User: The target is a bacterial thioredoxin family protein.

Target sequence: MEIKVLGPGCAQCDRLEKELMEVMAETNTAADVEHIRDIKEIGKYGIMGTPALLINGEVKSVGSVPSRTKLIEWLNQAKG

Starting antibody Fv: VH: EVQLEQSGAELMKPGASVKISCKATGYTFTDYHMEWIKQRPGHSLEWIGEIDPDSGKAYYNEKVKGKVTFTADASSNTAYMQLSSLTSEDSAVYYCARRDEAIDYWGQGTTLTVSS VL: DIELTQSPATLSVTPGDSVSLSCRASQSVMLELHWYQQKSHESPRLLIKYASTLESGIPSRFSGSGSGTDFTLSINSVETEDFGVYFCQQSFEEPLTFGGGTKLDIK

Co-folded model of the target and the binder:
Amino acid sequence: MEIKVLGPGCAQCDRLEKELMEVMAETNTAADVEHIRDIKEIGKYGIMGTPALLINGEVKSVGSVPSRTKLIEWLNQAKG
Amino acid sequence: EVQLEQSGAELMKPGASVKISCKATGYTFTDYHMEWIKQRPGHSLEWIGEIDPDSGKAYYNEKVKGKVTFTADASSNTAYMQLSSLTSEDSAVYYCARRDEAIDYWGQGTTLTVSS
Amino acid sequence: DIELTQSPATLSVTPGDSVSLSCRASQSVMLELHWYQQKSHESPRLLIKYASTLESGIPSRFSGSGSGTDFTLSINSVETEDFGVYFCQQSFEEPLTFGGGTKLDIK
């Protein structure tokens, strides 16, 4: 499972990373997590806002910190 | 359809506390953060903060530090905002609103009047 | 905090006119600029997200453009139901902030 967090390191980006790590610990999820902060690299994904969350190459959220319920749901779907 | 139903208007004295409720229907309550927004007459909309209704984690605008407390009750699909130590500056319409990237659904508003 | 400046404060028009409303940010918000309509005695309604994406159910006479610091909401052929106040809002950085609003009045 590959997880990417796209964002230049804003407060919402930090919140997303923190929430994601907490949910991964709670759900016993193993994943390669990469935070892409370089604006040029972020631009390659064609997203319209940050933070953005990608799981296995699929965009799950853009421009906000997802709820814990959504994070759990997406991680469990990706495990299966 | 998504609906956010807020509690009724409040008339309060300075120094009191008030709790405004926001009941959500038409969607899974814990799937989205709930925003709270203040609108005073003659002023713009002001973001107060948000709550994750599943975890109960709340995030506040620094300008309201110590004034506001958010809670949520997932069993009743209801979010709450408590305002303490009321002053005339707290007289406003308060909205709860759902965030799905942008703020896509708004409650009807709760008018708070603080008068001595 | 990111300040959003809307102009003009009031715009008086006749139904059928086409109008443009301006929102300027104190720093770049990229595309994270959203537009809301608030009619008298109503709550705000989302019109446009991410500068130019029309929200479902909003009439196609509404459109948005811009990026960075300069944004425009356009209404092609204003209808009587369009009178009210329009707000821009940025989600690039916390705290989320709103513009002061543009009131669209009947002439």

Expert: All structures and outcomes here are computed predictions, and none is a laboratory measurement.

User: Numbering each chain sequentially, the first design has E to S at position 93 of VL, where the glutamate only grazes target Q12. What happens?

Expert: Computed binding goes down, and the complex has no reliable predicted arrangement. So faint a contact does not explain the loss. The starting design remains the template.

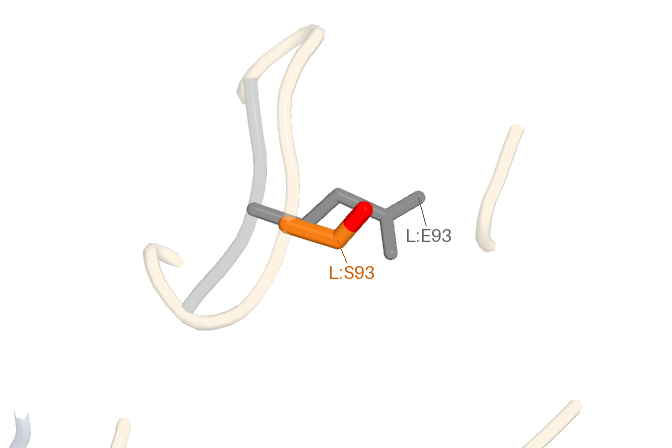
VL E93S is shown with the old side chain gray and the new one orange; target residues, blue in these close-ups, are too distant to appear. The close-ups each come from a single predicted structure, whose polar contacts are dashed; a bond that most other predictions lack is treated as absent in the text.

User: What about E to A at that same position, VL 93?

Expert: Predicted binding is weaker again, with the placement uncertain. Both mutations remove length and negative charge, so the glutamate may help indirectly, perhaps by supporting CDR-L3.

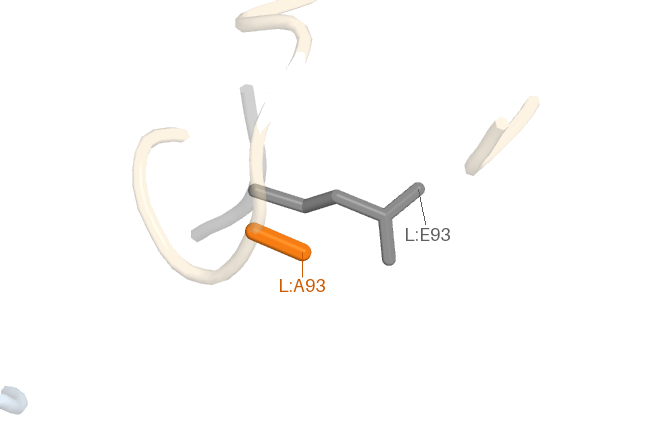
VL E93A is shown with no target residue near enough to draw.

User: In CDR-H3, VH E101 rests against target V62, on a strand. How does E to Y at position 101 fare?

Expert: Computed binding goes down. No dependable pose emerges, so it is only a guess that the ring is too bulky here.

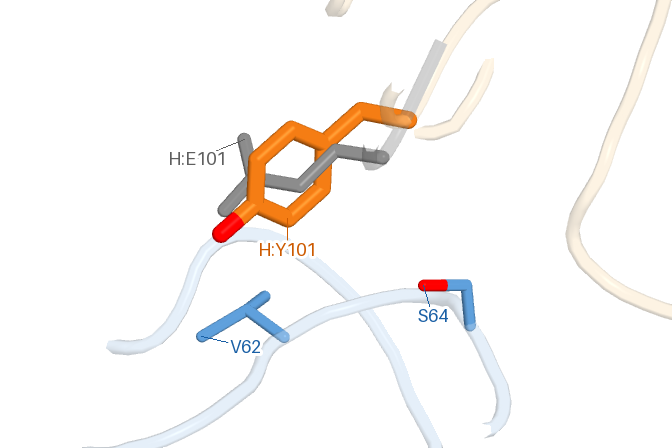
VH E101Y is shown with target V62 and S64.

User: And E to K at position 101 of VH?

Expert: This also gives weaker predicted binding and an unsettled pose. Lysine's length or positive charge may fit poorly beside V62. The template is unchanged.

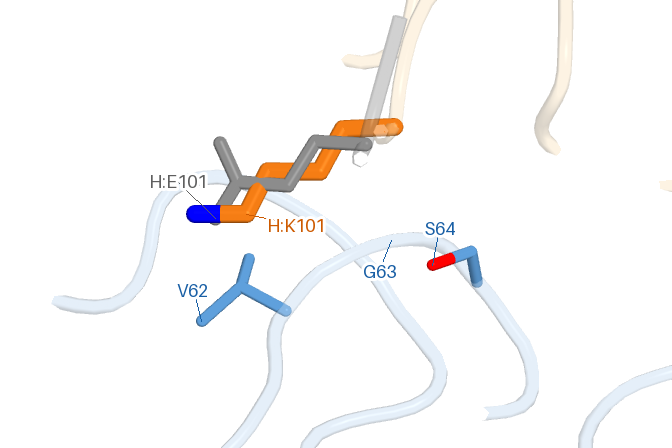
VH E101K is shown with target V62, G63 and S64.

User: VL Y50, in CDR-L2, lies against target M48 and hydrogen-bonds to the backbone of V62. What does Y to I at position 50 do?

Expert: Predicted binding is about the same, so the template stays. Isoleucine keeps the M48 contact but cannot make the hydrogen bond, while VH D54 gains one to target T69. Hydrophobic packing may be most of what position 50 contributes.

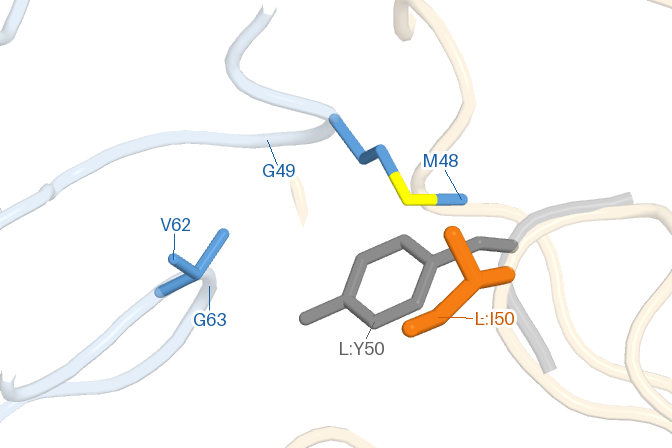
VL Y50I is shown with target M48, G49, V62 and G63.

User: Next come H to V at position 33 of VH and E to Q at position 94 of VL. H33 touches target V65 and hydrogen-bonds to its backbone; E94 touches target Q12 and forms a salt bridge with R15.

Expert: Computed binding goes down, and the pair is not kept. The pose is unreliable, but valine's side chain cannot hydrogen-bond and glutamine has no charge for a salt bridge. Either loss could be responsible.

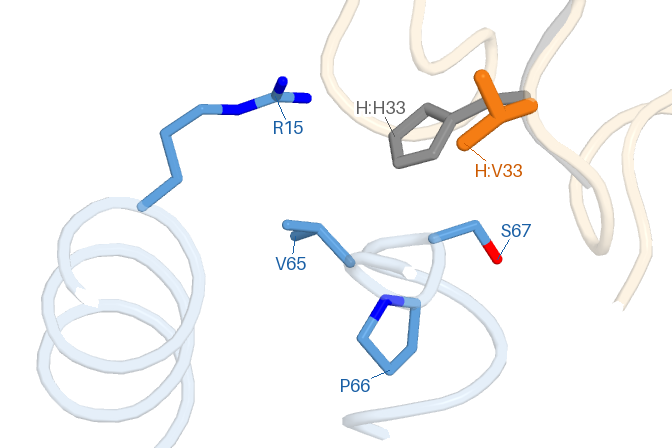
VH H33V, laid onto the template's pose, is shown with target R15, V65, P66 and S67.

User: VH D31, in CDR-H1, bonds through its backbone to target S67, leans on K70 and sits near E73. What about D to S at position 31?

Expert: Predicted binding is stronger, and this becomes the template. Serine keeps the S67 and K70 contacts while removing a negative charge near E73, which probably relieves repulsion. In CDR-H2, VH D54 gains hydrogen bonds to the side chain and backbone of target T69, and VH S55 meets R68.

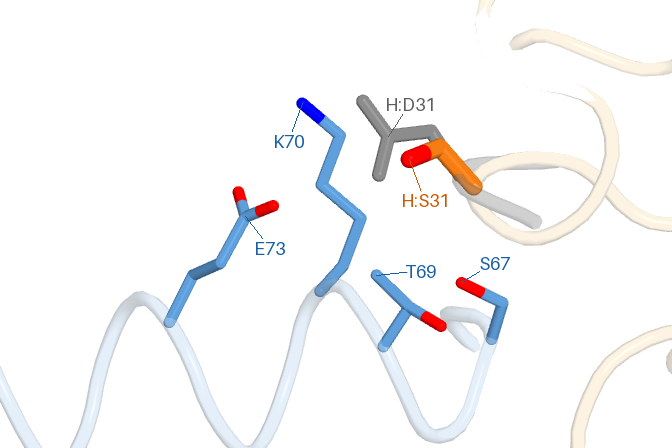
VH D31S is shown with target S67, T69, K70 and E73.

User: What follows from A to I at position 102 of VH, where the alanine has no lasting target contact?

Expert: Computed binding goes up, so I102 joins the template. It has no lasting contact either, but neighboring VH E101 gains a hydrogen bond to the target V62 backbone, while VH D54 loses its bond to the T69 backbone. The larger side chain may steady CDR-H3.

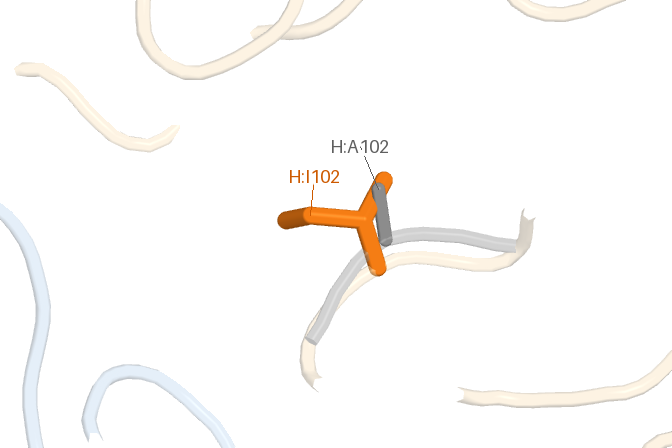
VH A102I is shown with no target residue within drawing range.

User: Take Y to R at position 32 of VH with S to L at position 91 of VL. Y32 brushes target S67 and K70, and the S91 backbone hydrogen-bonds to target Q12.

Expert: Predicted binding is far weaker, and neither mutation is kept. R32 puts a positive charge near K70, a likely source of repulsion. L91 retains the Q12 bond, though its bulk could also hurt; the pair does not separate these effects.

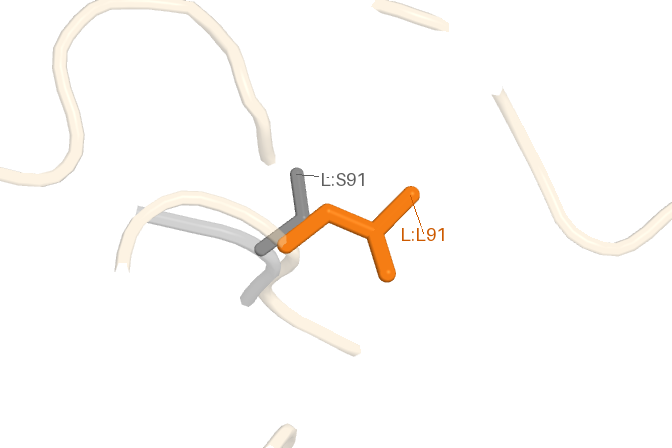
VL S91L is shown without target residues, as none lies close enough.

User: How about F to I at position 92 and E to V at position 94, both in VL? F92 skims target Q12, while E94 touches Q12 and pairs with R15.

Expert: Computed binding goes down, leaving the template as it is. I92 skims Q12 and T50, and V94 still touches Q12 but loses the R15 salt bridge. VH D100 gains a bridge to target K70, yet VH contacts with V65, E19 and Q12 are lost. Both designs lacking E94 suggest that its charge matters, though neither isolates it.

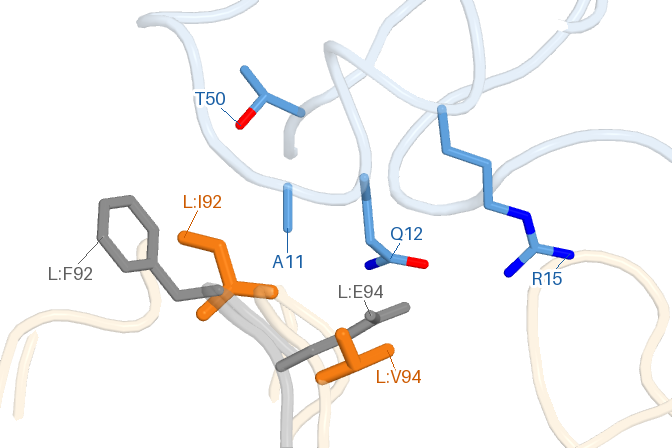
VL E94V and F92I are shown with target A11, Q12, R15 and T50.

User: VH H33 now packs against target V65 and S67 and bonds to the V65 backbone. What does H to N at position 33 give?

Expert: Stronger predicted binding, and a new template. Asparagine gives up the packing but keeps the hydrogen bond, and VH D54 regains its T69 backbone bond and packs against that residue. A compact polar group seems to suit this loop, consistent with the earlier result for the pair containing valine.

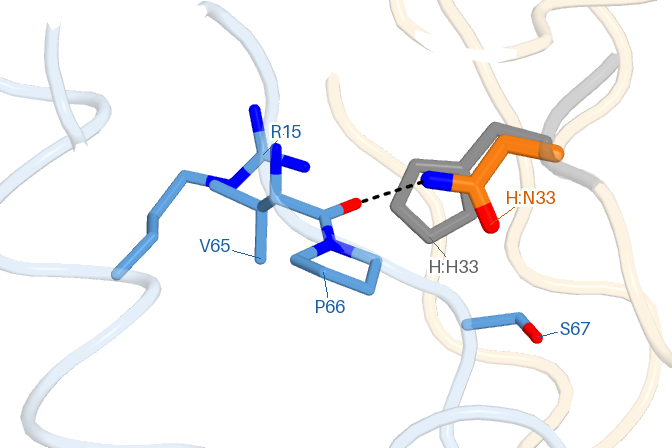
VH H33N is shown with target R15, V65, P66 and S67.

User: VH D54 lies against the target helix at R68 and T69, with a salt bridge to R68 and hydrogen bonds to T69. What about D to M at position 54?

Expert: Predicted binding is weaker, so aspartate stays. Methionine touches R68, T69 and I72 but loses those polar bonds. VH T30 and S31 lose contacts too, and VH K57 ends up near the like-charged R68. Added packing and a bridge from VH D100 to K70 apparently cannot compensate.

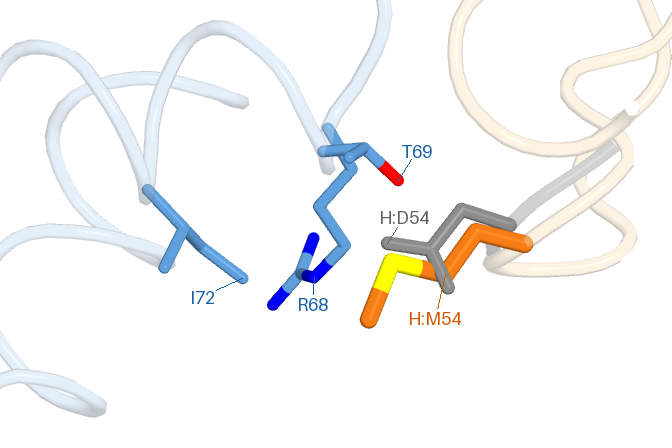
VH D54M is shown with target R68, T69 and I72.

User: VH E101 now touches target S61 and V62 and bonds to the V62 backbone. How does E to G at position 101 compare?

Expert: Computed binding holds about level, and the template keeps E101. Glycine's backbone bonds to target S64 and VL E32 gains a bond to T50, while VL Y50 loses V62 and VH Y32 loses K70. The acid looks dispensable here, so tyrosine and lysine may have suffered from what they added.

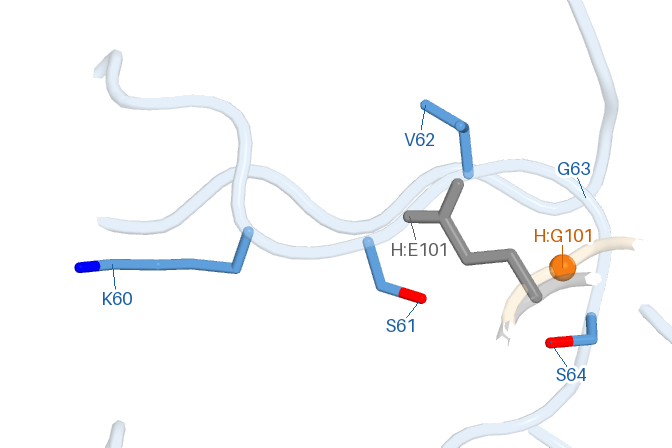
VH E101G is shown with target K60, S61, V62, G63 and S64.

User: VH T30 bonds through its backbone to target S67 and T69, and through its side chain to T69. And T to E at position 30?

Expert: Computed binding goes down, so threonine stays. The backbone bonds survive, but the side-chain bond goes, as does VH D54's packing on T69. The short hydroxyl probably fits here better than a long acid.

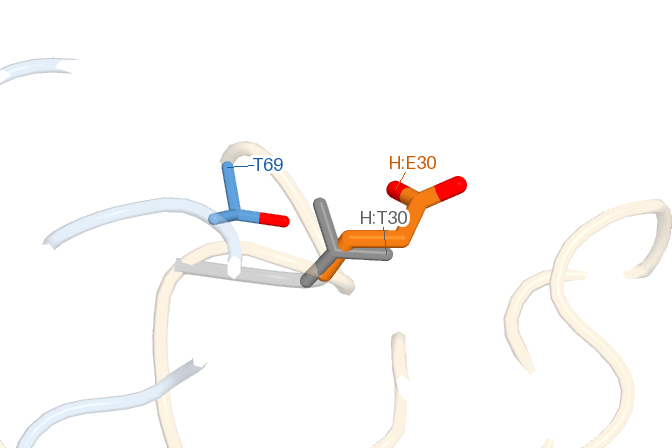
VH T30E is shown with target T69.

User: Consider T to S at position 28 of VH with S to G at position 91 of VL. T28 has no consistent target contact, and the S91 backbone bonds to target Q12.

Expert: Predicted binding is stronger, and both enter the template. S28 makes no consistent contact either, and G91 keeps the Q12 bond. The contacts do not explain the gain, and neither mutation can take sole credit.

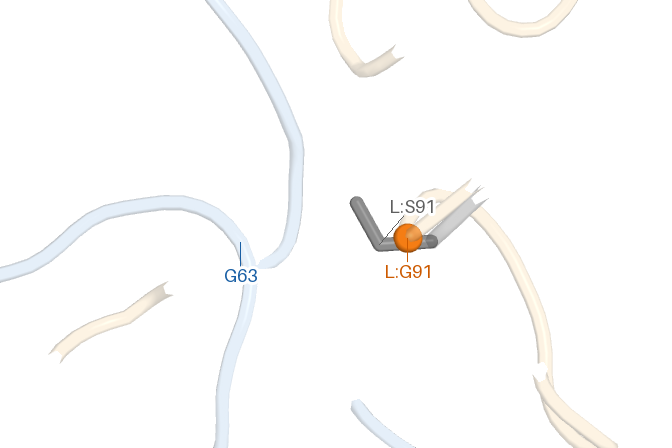
VL S91G is shown with target G63.

User: Which design is best overall, and what does this target want?

Expert: The best carries VH T28S, D31S, H33N and A102I with VL S91G. Its predicted binding is far stronger than the starting design's, and its interface is modelled with confidence.

Final sequence: VH: EVQLEQSGAELMKPGASVKISCKATGYSFTSYNMEWIKQRPGHSLEWIGEIDPDSGKAYYNEKVKGKVTFTADASSNTAYMQLSSLTSEDSAVYYCARRDEIIDYWGQGTTLTVSS VL: DIELTQSPATLSVTPGDSVSLSCRASQSVMLELHWYQQKSHESPRLLIKYASTLESGIPSRFSGSGSGTDFTLSINSVETEDFGVYFCQQGFEEPLTFGGGTKLDIK

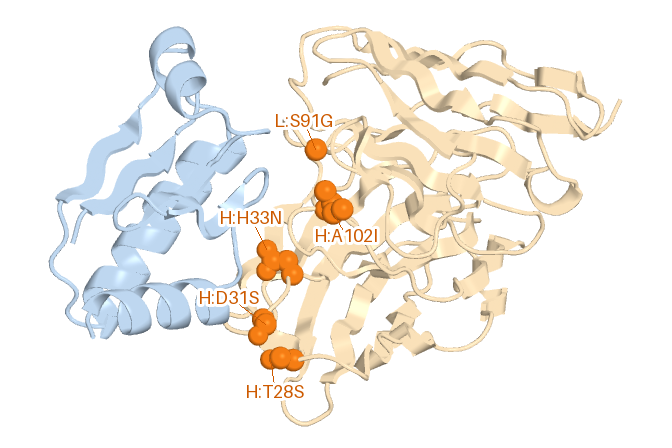
The final complex shows the target in pale blue, the binder in pale orange and the changed side chains as orange spheres.

At target S67 to K70, the predictions favor short polar side chains: threonine at VH 30, neutral serine at VH 31 and aspartate at VH 54, supported by VH D52. They favor asparagine at VH 33 for the V65 backbone, and isoleucine at VH 102, apparently for indirect support.

Along the other helix, the modelled interface pairs opposite charges: VH E50 and VL E94 with target R15, and VH K57 with E19 and E22. VH Y59 bonds to E19, and VH R99 and the VL 91 backbone bond to Q12. Target M48 takes hydrophobic contact from VL L31 and from tyrosine or isoleucine at VL 50.

The predictions disfavor an acid at VH 30 or 31, methionine at VH 54, tyrosine or lysine at VH 101, and serine or alanine at VL 93. Less certainly, since these come from paired mutations, they argue against a positive charge at VH 32, valine at VH 33, bulk at VL 91 and losing the acid at VL 94.